Substitutions in a minibinder designed against Allokutzneria ClpS

The starting design was a 92-residue minibinder that rested its first two helices, and the loop between them, against the ATP-dependent Clp protease adapter protein ClpS from Allokutzneria. All structures and binding outcomes described here were computed, not measured.

Target sequence, possibly one domain of the protein: MNDASWRVLVWDDDVNTTHVVQYVLYRVCGMSLIDAARTMIMIHQQGYAEVARFSERSDAERLVSGLMVCGLRGGLARVEAVTVG

Starting binder sequence: MSEEEIELYWEIVLEGIANSEKPPKYSPEELTKKKIQEFAEEIVPPEEEKKFAEIGLKVAKKLLKKVKNPDGLRYLRNKKEILEELIEEYDQ

Co-folded model of the target and the binder:
């Protein structure tokens, strides 16, 4: 395994209400309700948030797909400890 | 959910949006009320849905005394009015 972890990110969008975002984080990402609320606020304030990490890329891709089926703007990024070309 | 957990939830959501540098997004009041009802149905028993809204109203009123920025105050006033209407409907 070349990378330690894969980040799942969710971006803010102009379509979904804050309630929808919280609900998807709660039900699809398995966050507690409090954590879902905090993460929703981070998405609103910062434009995006990390919602999960996985050691295996395929697990992260699966979550990204679930988020997108629910209508959220999800994506995948590698955790990069240093700048490596 | 305990009342304390419901209160913390509302504090995170309302204060986080009210104090955000990004302006709150607004939807029609009727749609917003419906979304609050739908969310409450997922997280509290039916007999606690009114209490869920009442705690939200309590938090909104508390934050109206703390928040200074005009956009946050407008957001909180809007939310307060929606919650008052929702609570009144539960009493009908």
């Amino acid at each position: 395994m070349n990378d330690a972890s894969w980040r799942v990110l969710v971006w803010d969008d102009d379509v979904n209400t804050t309630h929808v975002v919280q609900y998807v984080l709660y039900r699809v990402c398995g966050m507690s309700l409090i954590d879902a609320a905090r993460t929703m606020i981070m998405i609103h304030q910062q434009g995006y948030a990390e919602v999960a990490r996985f050691s295996e890329r395929s697990d992260a891709e699966r979550l990204v797909s679930g988020l997108m089926v629910c209508g959220l703007r999800g994506g995948l990024a590698r955790v990069e400890a240093v700048t490596v070309g | 959910m305990s009342e304390e957990e419901i209160e913390l939830y509302w504090e995170i959501v309302l204060e986080g949006i009210a104090n955000s540098e990004k302006p709150p997004k607004y939807s029609p009041e009727e749609l917003t009320k419906k979304k609050i009802q739908e969310f409450a149905e997922e997280i509290v028993p039916p007999e606690e849905e009114k209490k869920f809204a009442e705690i939200g109203l309590k938090v909104a009123k508390k934050l109206l005394k703390k928040v200074k920025n005009p956009d946050g105050l407008r957001y909180l006033r809007n939310k307060k009015e929606i919650l008052e209407e929702l609570i009144e409907e539960y009493d009908q």

On binder helix 1, Leu8, Tyr9, Ile12, Val13 and Ile17 covered a largely nonpolar stretch of the target that included Leu33, Ile34, Ala37, Met40 and Ile41. In the binder's loop, Lys22 and Lys25 formed salt bridges with an acidic patch around target Asp12. On helix 2, Phe39, Glu42 and Ile43 lay against target Gln22, Tyr23 and Leu33. Each trial altered the binder and was compared with the current lead, the best design up to that point.

Trial 1 introduced p.Ile12Phe in helix 1, where the isoleucine lay against target Ile34, Ala37 and Arg38. The substitution was predicted to be very harmful and was discarded. No reliable bound arrangement emerged, which suggested that the aromatic ring was too bulky for this close approach to the target helix.

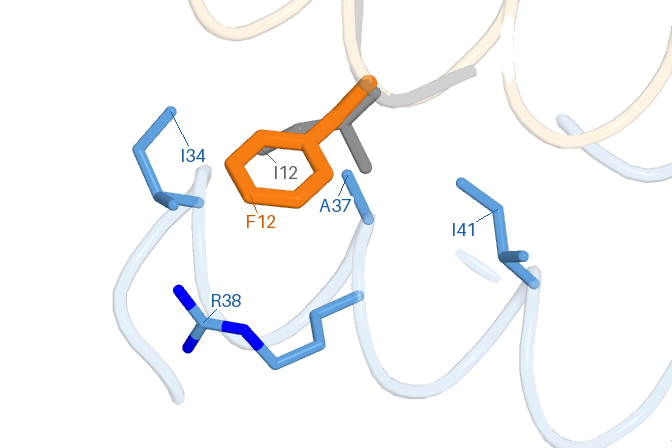
Close-up of p.Ile12Phe, with the old side chain in gray, the new one in orange, and target Ile34, Ala37, Arg38 and Ile41 in blue. Dashes in these pictures mark polar contacts in a single prediction; the text counts only contacts that most of the models share.

In trial 2, p.Lys22Ile replaced a loop lysine that paired with target Asp12 and leaned on target His44. The variant scored far below the current lead. Ile22 still touched His44 and made a backbone hydrogen bond to it, and binder Ser20 also bonded to that histidine. These gains apparently could not make up for the missing salt bridge.

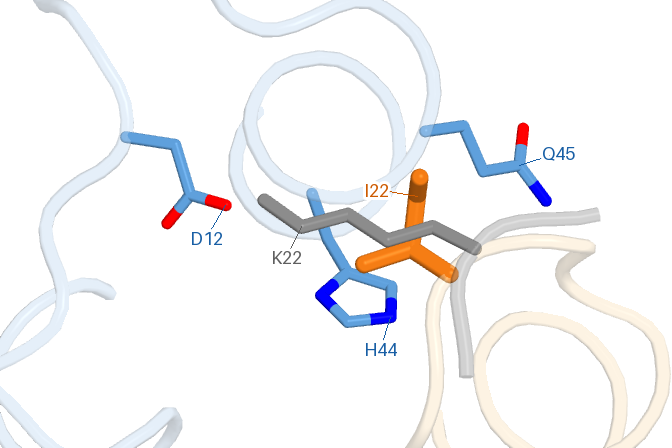
The p.Lys22Ile site with target Asp12, His44 and Gln45.

Trial 3 made p.Ser20Thr at a loop serine that only grazed target His44 and Gln45. It was predicted to destabilize the complex. The threonine, larger by a methyl group, settled against His44, and the contacts offered no clear reason for the decline.

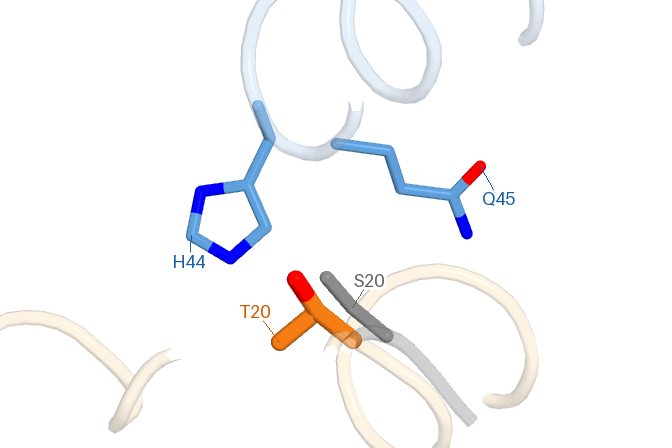
The p.Ser20Thr site with target His44 and Gln45.

Trial 4 tested p.Phe39Leu in helix 2, where the ring contacted target Gln22, Tyr23 and Leu33. This was predicted to be helpful, and the variant became the current lead. Leu39 touched only target Leu33. The smaller nonpolar side chain may have fitted these surroundings more easily, although the contacts alone did not explain the gain.

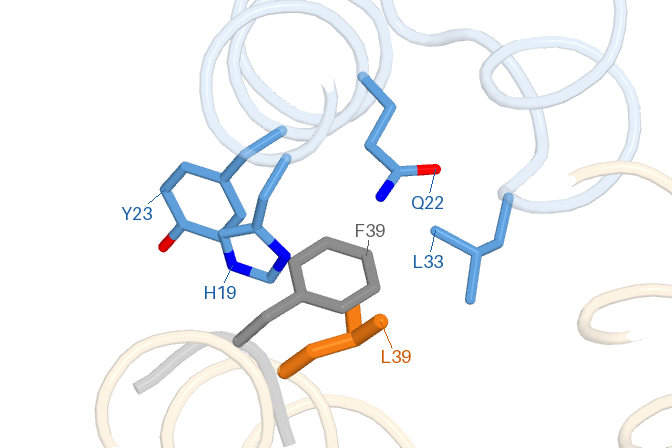
The p.Phe39Leu site with target His19, Gln22, Tyr23 and Leu33.

Trial 5 combined p.Ile17Leu/p.Lys25Gln/p.Leu39Ala/p.Ile43Tyr. Binder Ile17 had touched target Ile41 and His44, Lys25 had engaged target Asp12 and the Asp13 backbone, and Leu39 and Ile43 had rested on target Leu33. The combination scored below the current lead. Leu17 additionally reached target Thr18 and Met40, and Tyr43 reached target Tyr26, but Gln25 and Ala39 made no lasting contact, and binder Lys22 lost its salt bridge. Lost charge pairing and thinner cover of Leu33 were plausible causes, though no substitution could be singled out.

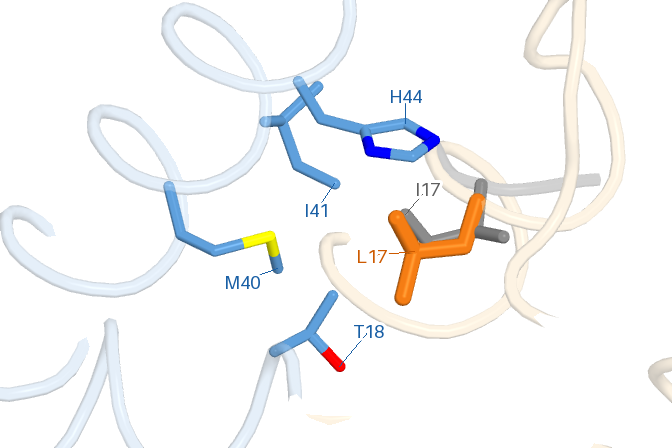
The p.Ile17Leu site with target Thr18, Met40, Ile41 and His44.

In trial 6, p.Ile43Asn replaced a helix 2 side chain that sat against target Leu33. The change was predicted to destabilize the complex severely. The binder could no longer be placed with confidence, perhaps because this version of helix 2 depended on the nonpolar contact that the small polar amide replaced.

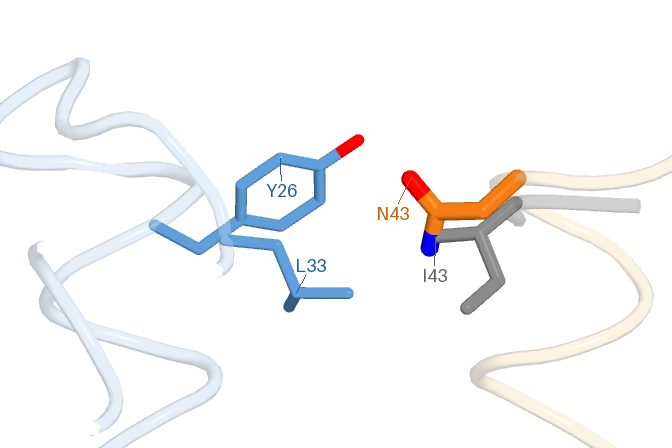
The p.Ile43Asn site with target Tyr26 and Leu33.

Trial 7 applied p.Ile17Met/p.Glu21Lys/p.Val44Pro/p.Asn78Arg. Of the original residues, only Ile17 consistently touched the target, at Ile41 and His44. The set was predicted to be very harmful. Met17 kept those partners and added target Thr18, while binder Tyr9 and Ile12 lost contact with target Leu33 and Ile34, respectively. The other new residues stayed off the target, so an indirect effect, such as proline reshaping the loop after helix 2, was possible but not isolated.

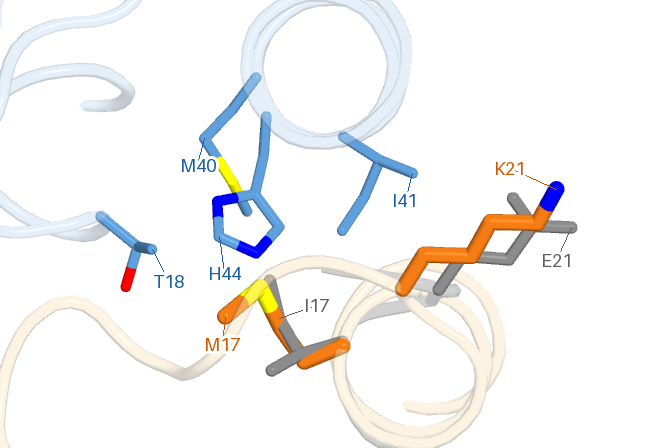
The p.Ile17Met/p.Glu21Lys sites with target Thr18, Met40, Ile41 and His44.

Trial 8 reversed a charge in helix 4 with p.Lys79Glu, at a lysine with no persistent target contact. The substitution was predicted to be harmless, scoring about level with the current lead, and was not kept. Glu79 formed a hydrogen bond to target His19, which seemed to bring little net benefit in this design.

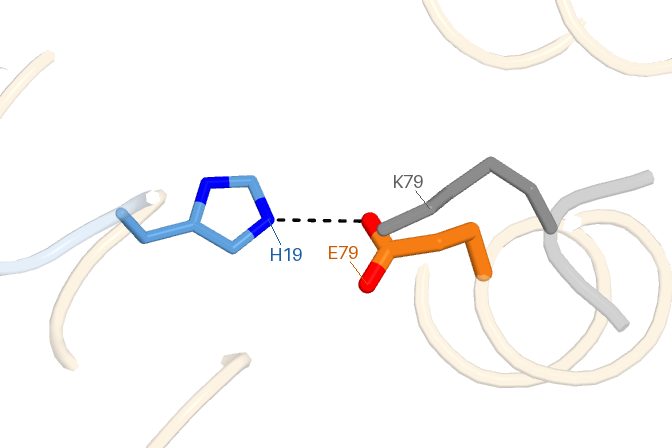
The p.Lys79Glu site with target His19.

Trial 9 introduced p.Ile36Thr in helix 2, where the isoleucine just brushed target His19. The variant scored below the current lead. Thr36 did not engage the target, binder Ile17 came away from target Ile41 and His44, and binder Leu39 left target Leu33. The isoleucine may have helped to hold the two interface helices in position.

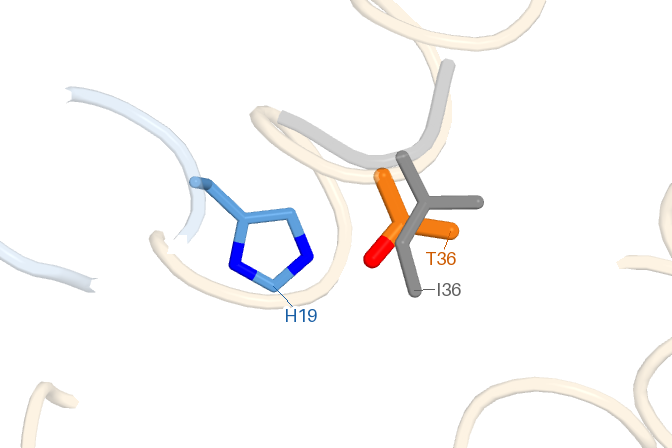
The p.Ile36Thr site with target His19.

In trial 10, p.Glu5Phe changed a helix 1 glutamate in marginal contact with target Ile34. It was predicted to be strongly destabilizing to the complex. Phe5 did lie against target Leu33 and Ile34, so added nonpolar contact was no guarantee of improvement, and the cause of the drop remained unclear.

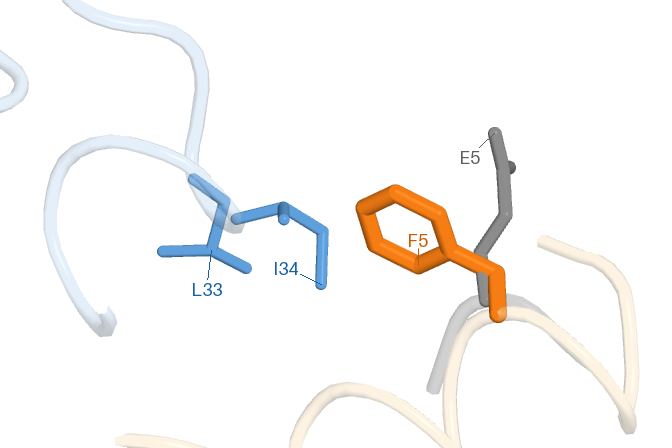
The p.Glu5Phe site with target Leu33 and Ile34.

Trial 11 combined p.Tyr9Phe/p.Thr32Val/p.Leu39Tyr/p.Ile43Asn. Binder Tyr9 had hydrogen-bonded to target Gln22 and lain against it, Leu33 and Ala37. Binder Thr32 had no regular partner, while Leu39 and Ile43 touched target Leu33. Together the substitutions were predicted to stabilize the complex, and all were carried into the current lead. Phe9 kept the ring contacts without the hydrogen bond, Val32 met target His19, and Tyr39 spanned target Tyr23, Tyr26 and Leu33. Asn43 hydrogen-bonded to target Tyr26 and still touched Leu33, although binder Leu8 and Ile12 drew back from target Ile34. Asn43 alone had been very harmful, so its effect evidently depended on context. Tyr39, one helical turn away, may have supplied the packing it needed, but no variant tested that pair alone.

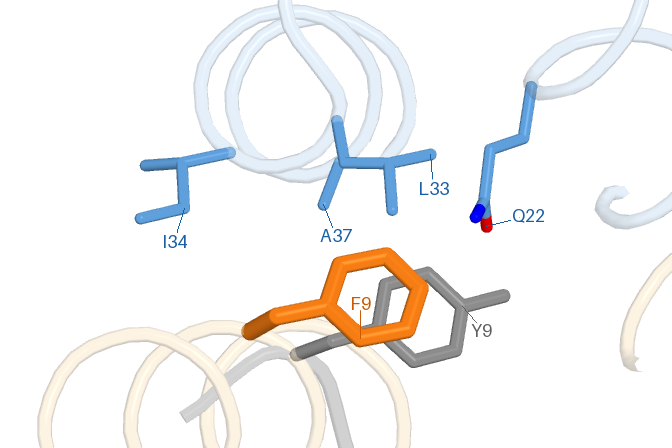
The p.Tyr9Phe site with target Gln22, Leu33, Ile34 and Ala37.

Trial 12 made p.Glu38Asp in helix 2. In the current lead, the glutamate lay along target Tyr23, hydrogen-bonded to it and formed a salt bridge with target Arg27. The variant scored far below that lead. Asp38 retained only the hydrogen bond, and binder Gly16 and Lys22 lost their links to target Gln45 and Asp12. Being one methylene shorter, aspartate probably could not carry the same charge as far as Arg27.

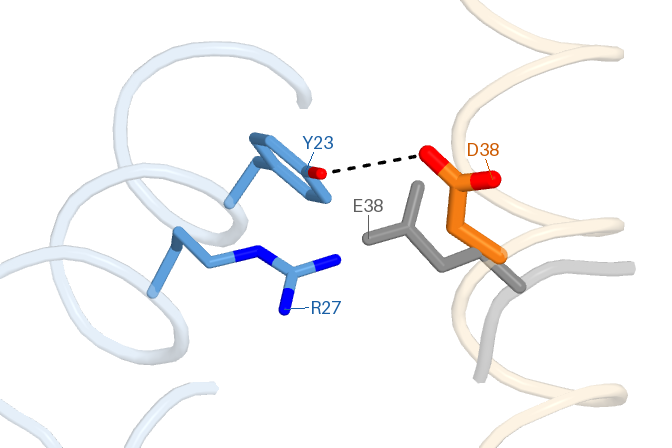
The p.Glu38Asp site with target Tyr23 and Arg27.

In trial 13, p.Leu8Glu replaced a helix 1 leucine that now only skimmed target Ile34 and Arg38. This was predicted to be very harmful. Glu8 formed a salt bridge with Arg38, but binder Lys22 lost its own with target Asp12, and binder Lys25 left target Asp14 and Thr17. The new pair may have shifted the binder at the loop's expense.

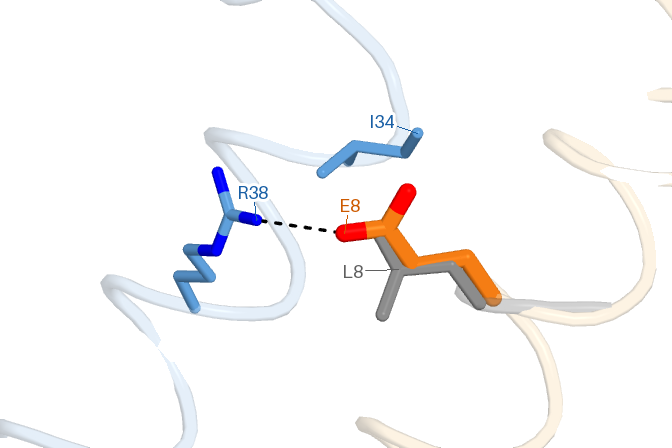
The p.Leu8Glu site with target Ile34 and Arg38.

Trial 14 placed p.Glu29Pro near the start of helix 2, at a residue without sustained target contact. The result scored far below the current lead. Pro29 also stayed clear of the target, yet binder Lys25 parted from target Asp14 and Thr17, and binder Val13 from target Ala37. Proline's restricted backbone may have altered the path of the preceding loop.

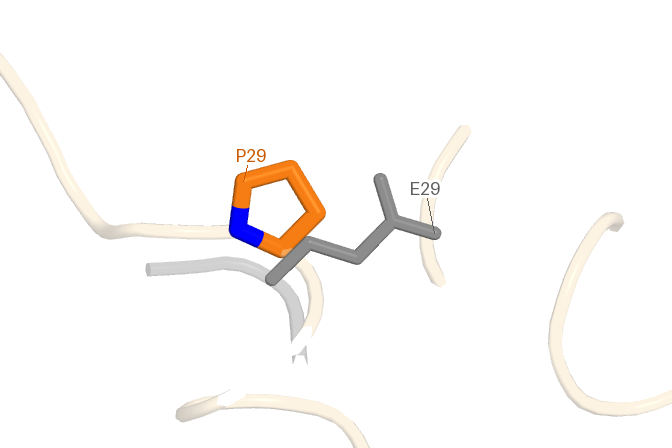
The p.Glu29Pro site, with no target residue near enough to be drawn.

Trial 15 applied p.Lys79Glu to the current lead, in which the lysine now rested against target His19. The variant scored above that lead and replaced it. Glu79 hydrogen-bonded to His19, as did binder Ser27. Binder Lys25 gained contact with target Val15, and binder Ser20 switched its hydrogen bond from target His44 to Gln45. The contrast with trial 8 suggested that the substitutions from trial 11 had positioned this region so that the glutamate could join a wider polar network.

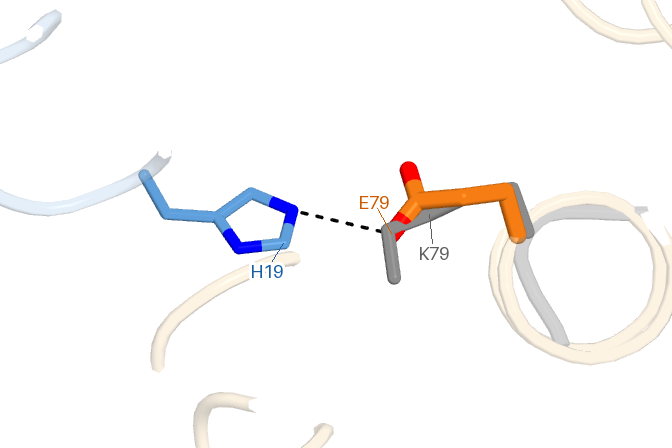
The p.Lys79Glu site in trial 15, with target His19.

Trial 16 combined p.Phe9Ala/p.Tyr26Asn/p.Lys35Glu/p.Glu38Arg. Binder Phe9 had covered target Gln22, Leu33 and Ala37, and the binder's own Tyr26 had grazed target Thr17. Binder Lys35 and Glu38 had both engaged target Tyr23, with Glu38 also pairing with target Arg27. The set was predicted to destabilize the complex greatly. Ala9 reached only Leu33, Asn26 had no stable partner, and Glu35 moved to target Val20. The binder's new Arg38 touched Tyr23 without the former polar bonds, and its Lys22 lost target Asp12. Removing the ring and placing a positive charge near Arg27 could both have contributed.

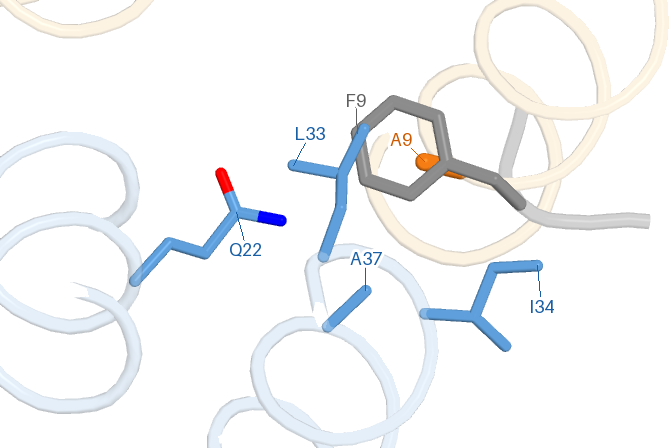
The p.Phe9Ala site with target Gln22, Leu33, Ile34 and Ala37.

Trial 17 tested p.Pro23Asp/p.Lys35Arg/p.Glu42Ile/p.Asn43Val. Binder Pro23 had lightly touched target His44, and Lys35 had lain on target Tyr23. Binder Glu42 and Asn43 had both hydrogen-bonded to target Tyr26, the former also pairing with target Arg27 and the latter touching target Leu33. The combination was predicted to be very harmful. No dependable model of the complex resulted. The inability of isoleucine and valine side chains to make those polar bonds was a possible cause, although the individual effects were not separated.

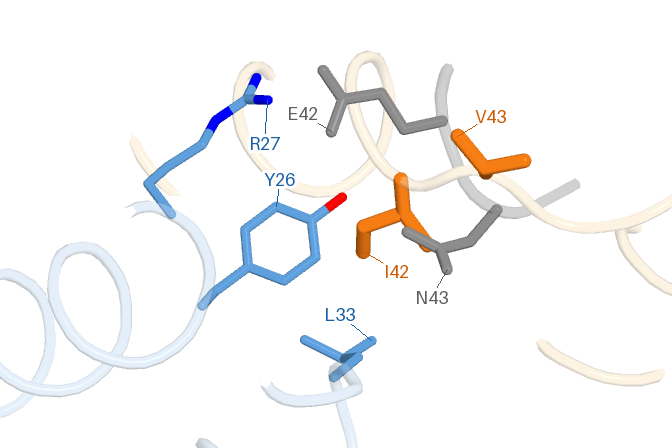
The p.Glu42Ile/p.Asn43Val sites with target Tyr26, Arg27 and Leu33.

The best design overall came from trial 15 and differed from the start by p.Tyr9Phe/p.Thr32Val/p.Phe39Tyr/p.Ile43Asn/p.Lys79Glu. It scored far above the starting design, and its interface was predicted with confidence.

Final binder sequence: MSEEEIELFWEIVLEGIANSEKPPKYSPEELVKKKIQEYAEENVPPEEEKKFAEIGLKVAKKLLKKVKNPDGLRYLRNEKEILEELIEEYDQ

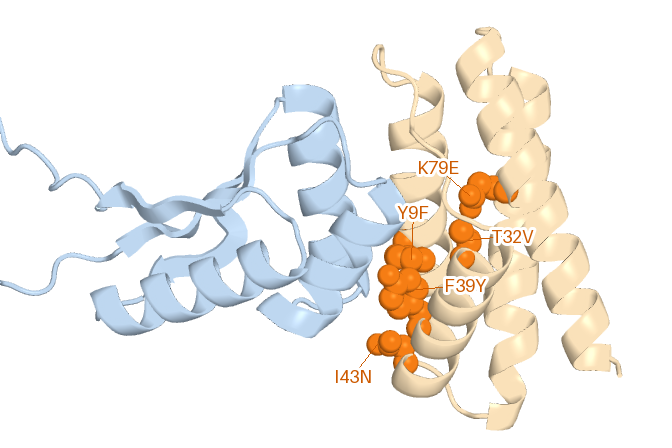
The whole final complex, with the target in pale blue, the binder in pale orange, and side chains that differ from the start as orange spheres.

Taken together, the predictions favored a closely fitted nonpolar face on binder helix 1. This meant an aromatic ring at position 9 over target Gln22, Leu33 and Ala37, and aliphatic side chains at 12, 13 and 17 along target Ala37, Arg38, Met40 and Thr18. In the binder's loop they favored Lys22 paired with target Asp12, with Lys25 lying nearby. Around target His19, they favored binder Glu79 in a design that also offered Ser27 and Val32.

On binder helix 2, the preferred arrangement had glutamates at 38 and 42 to meet target Tyr23, Tyr26 and Arg27, with side-chain length mattering at 38. Target Leu33 was covered either by binder Leu39 with Ile43 or, in the best design, by Tyr39 with Asn43. The predictions disfavored phenylalanine at binder positions 5 and 12, glutamate at 8, threonine at 20 and 36, proline at 29, loss of the charge at 22, and asparagine at 43 without its accompanying substitutions. They also argued against gaining a local contact at the cost of the loop's hold on the target's acidic patch.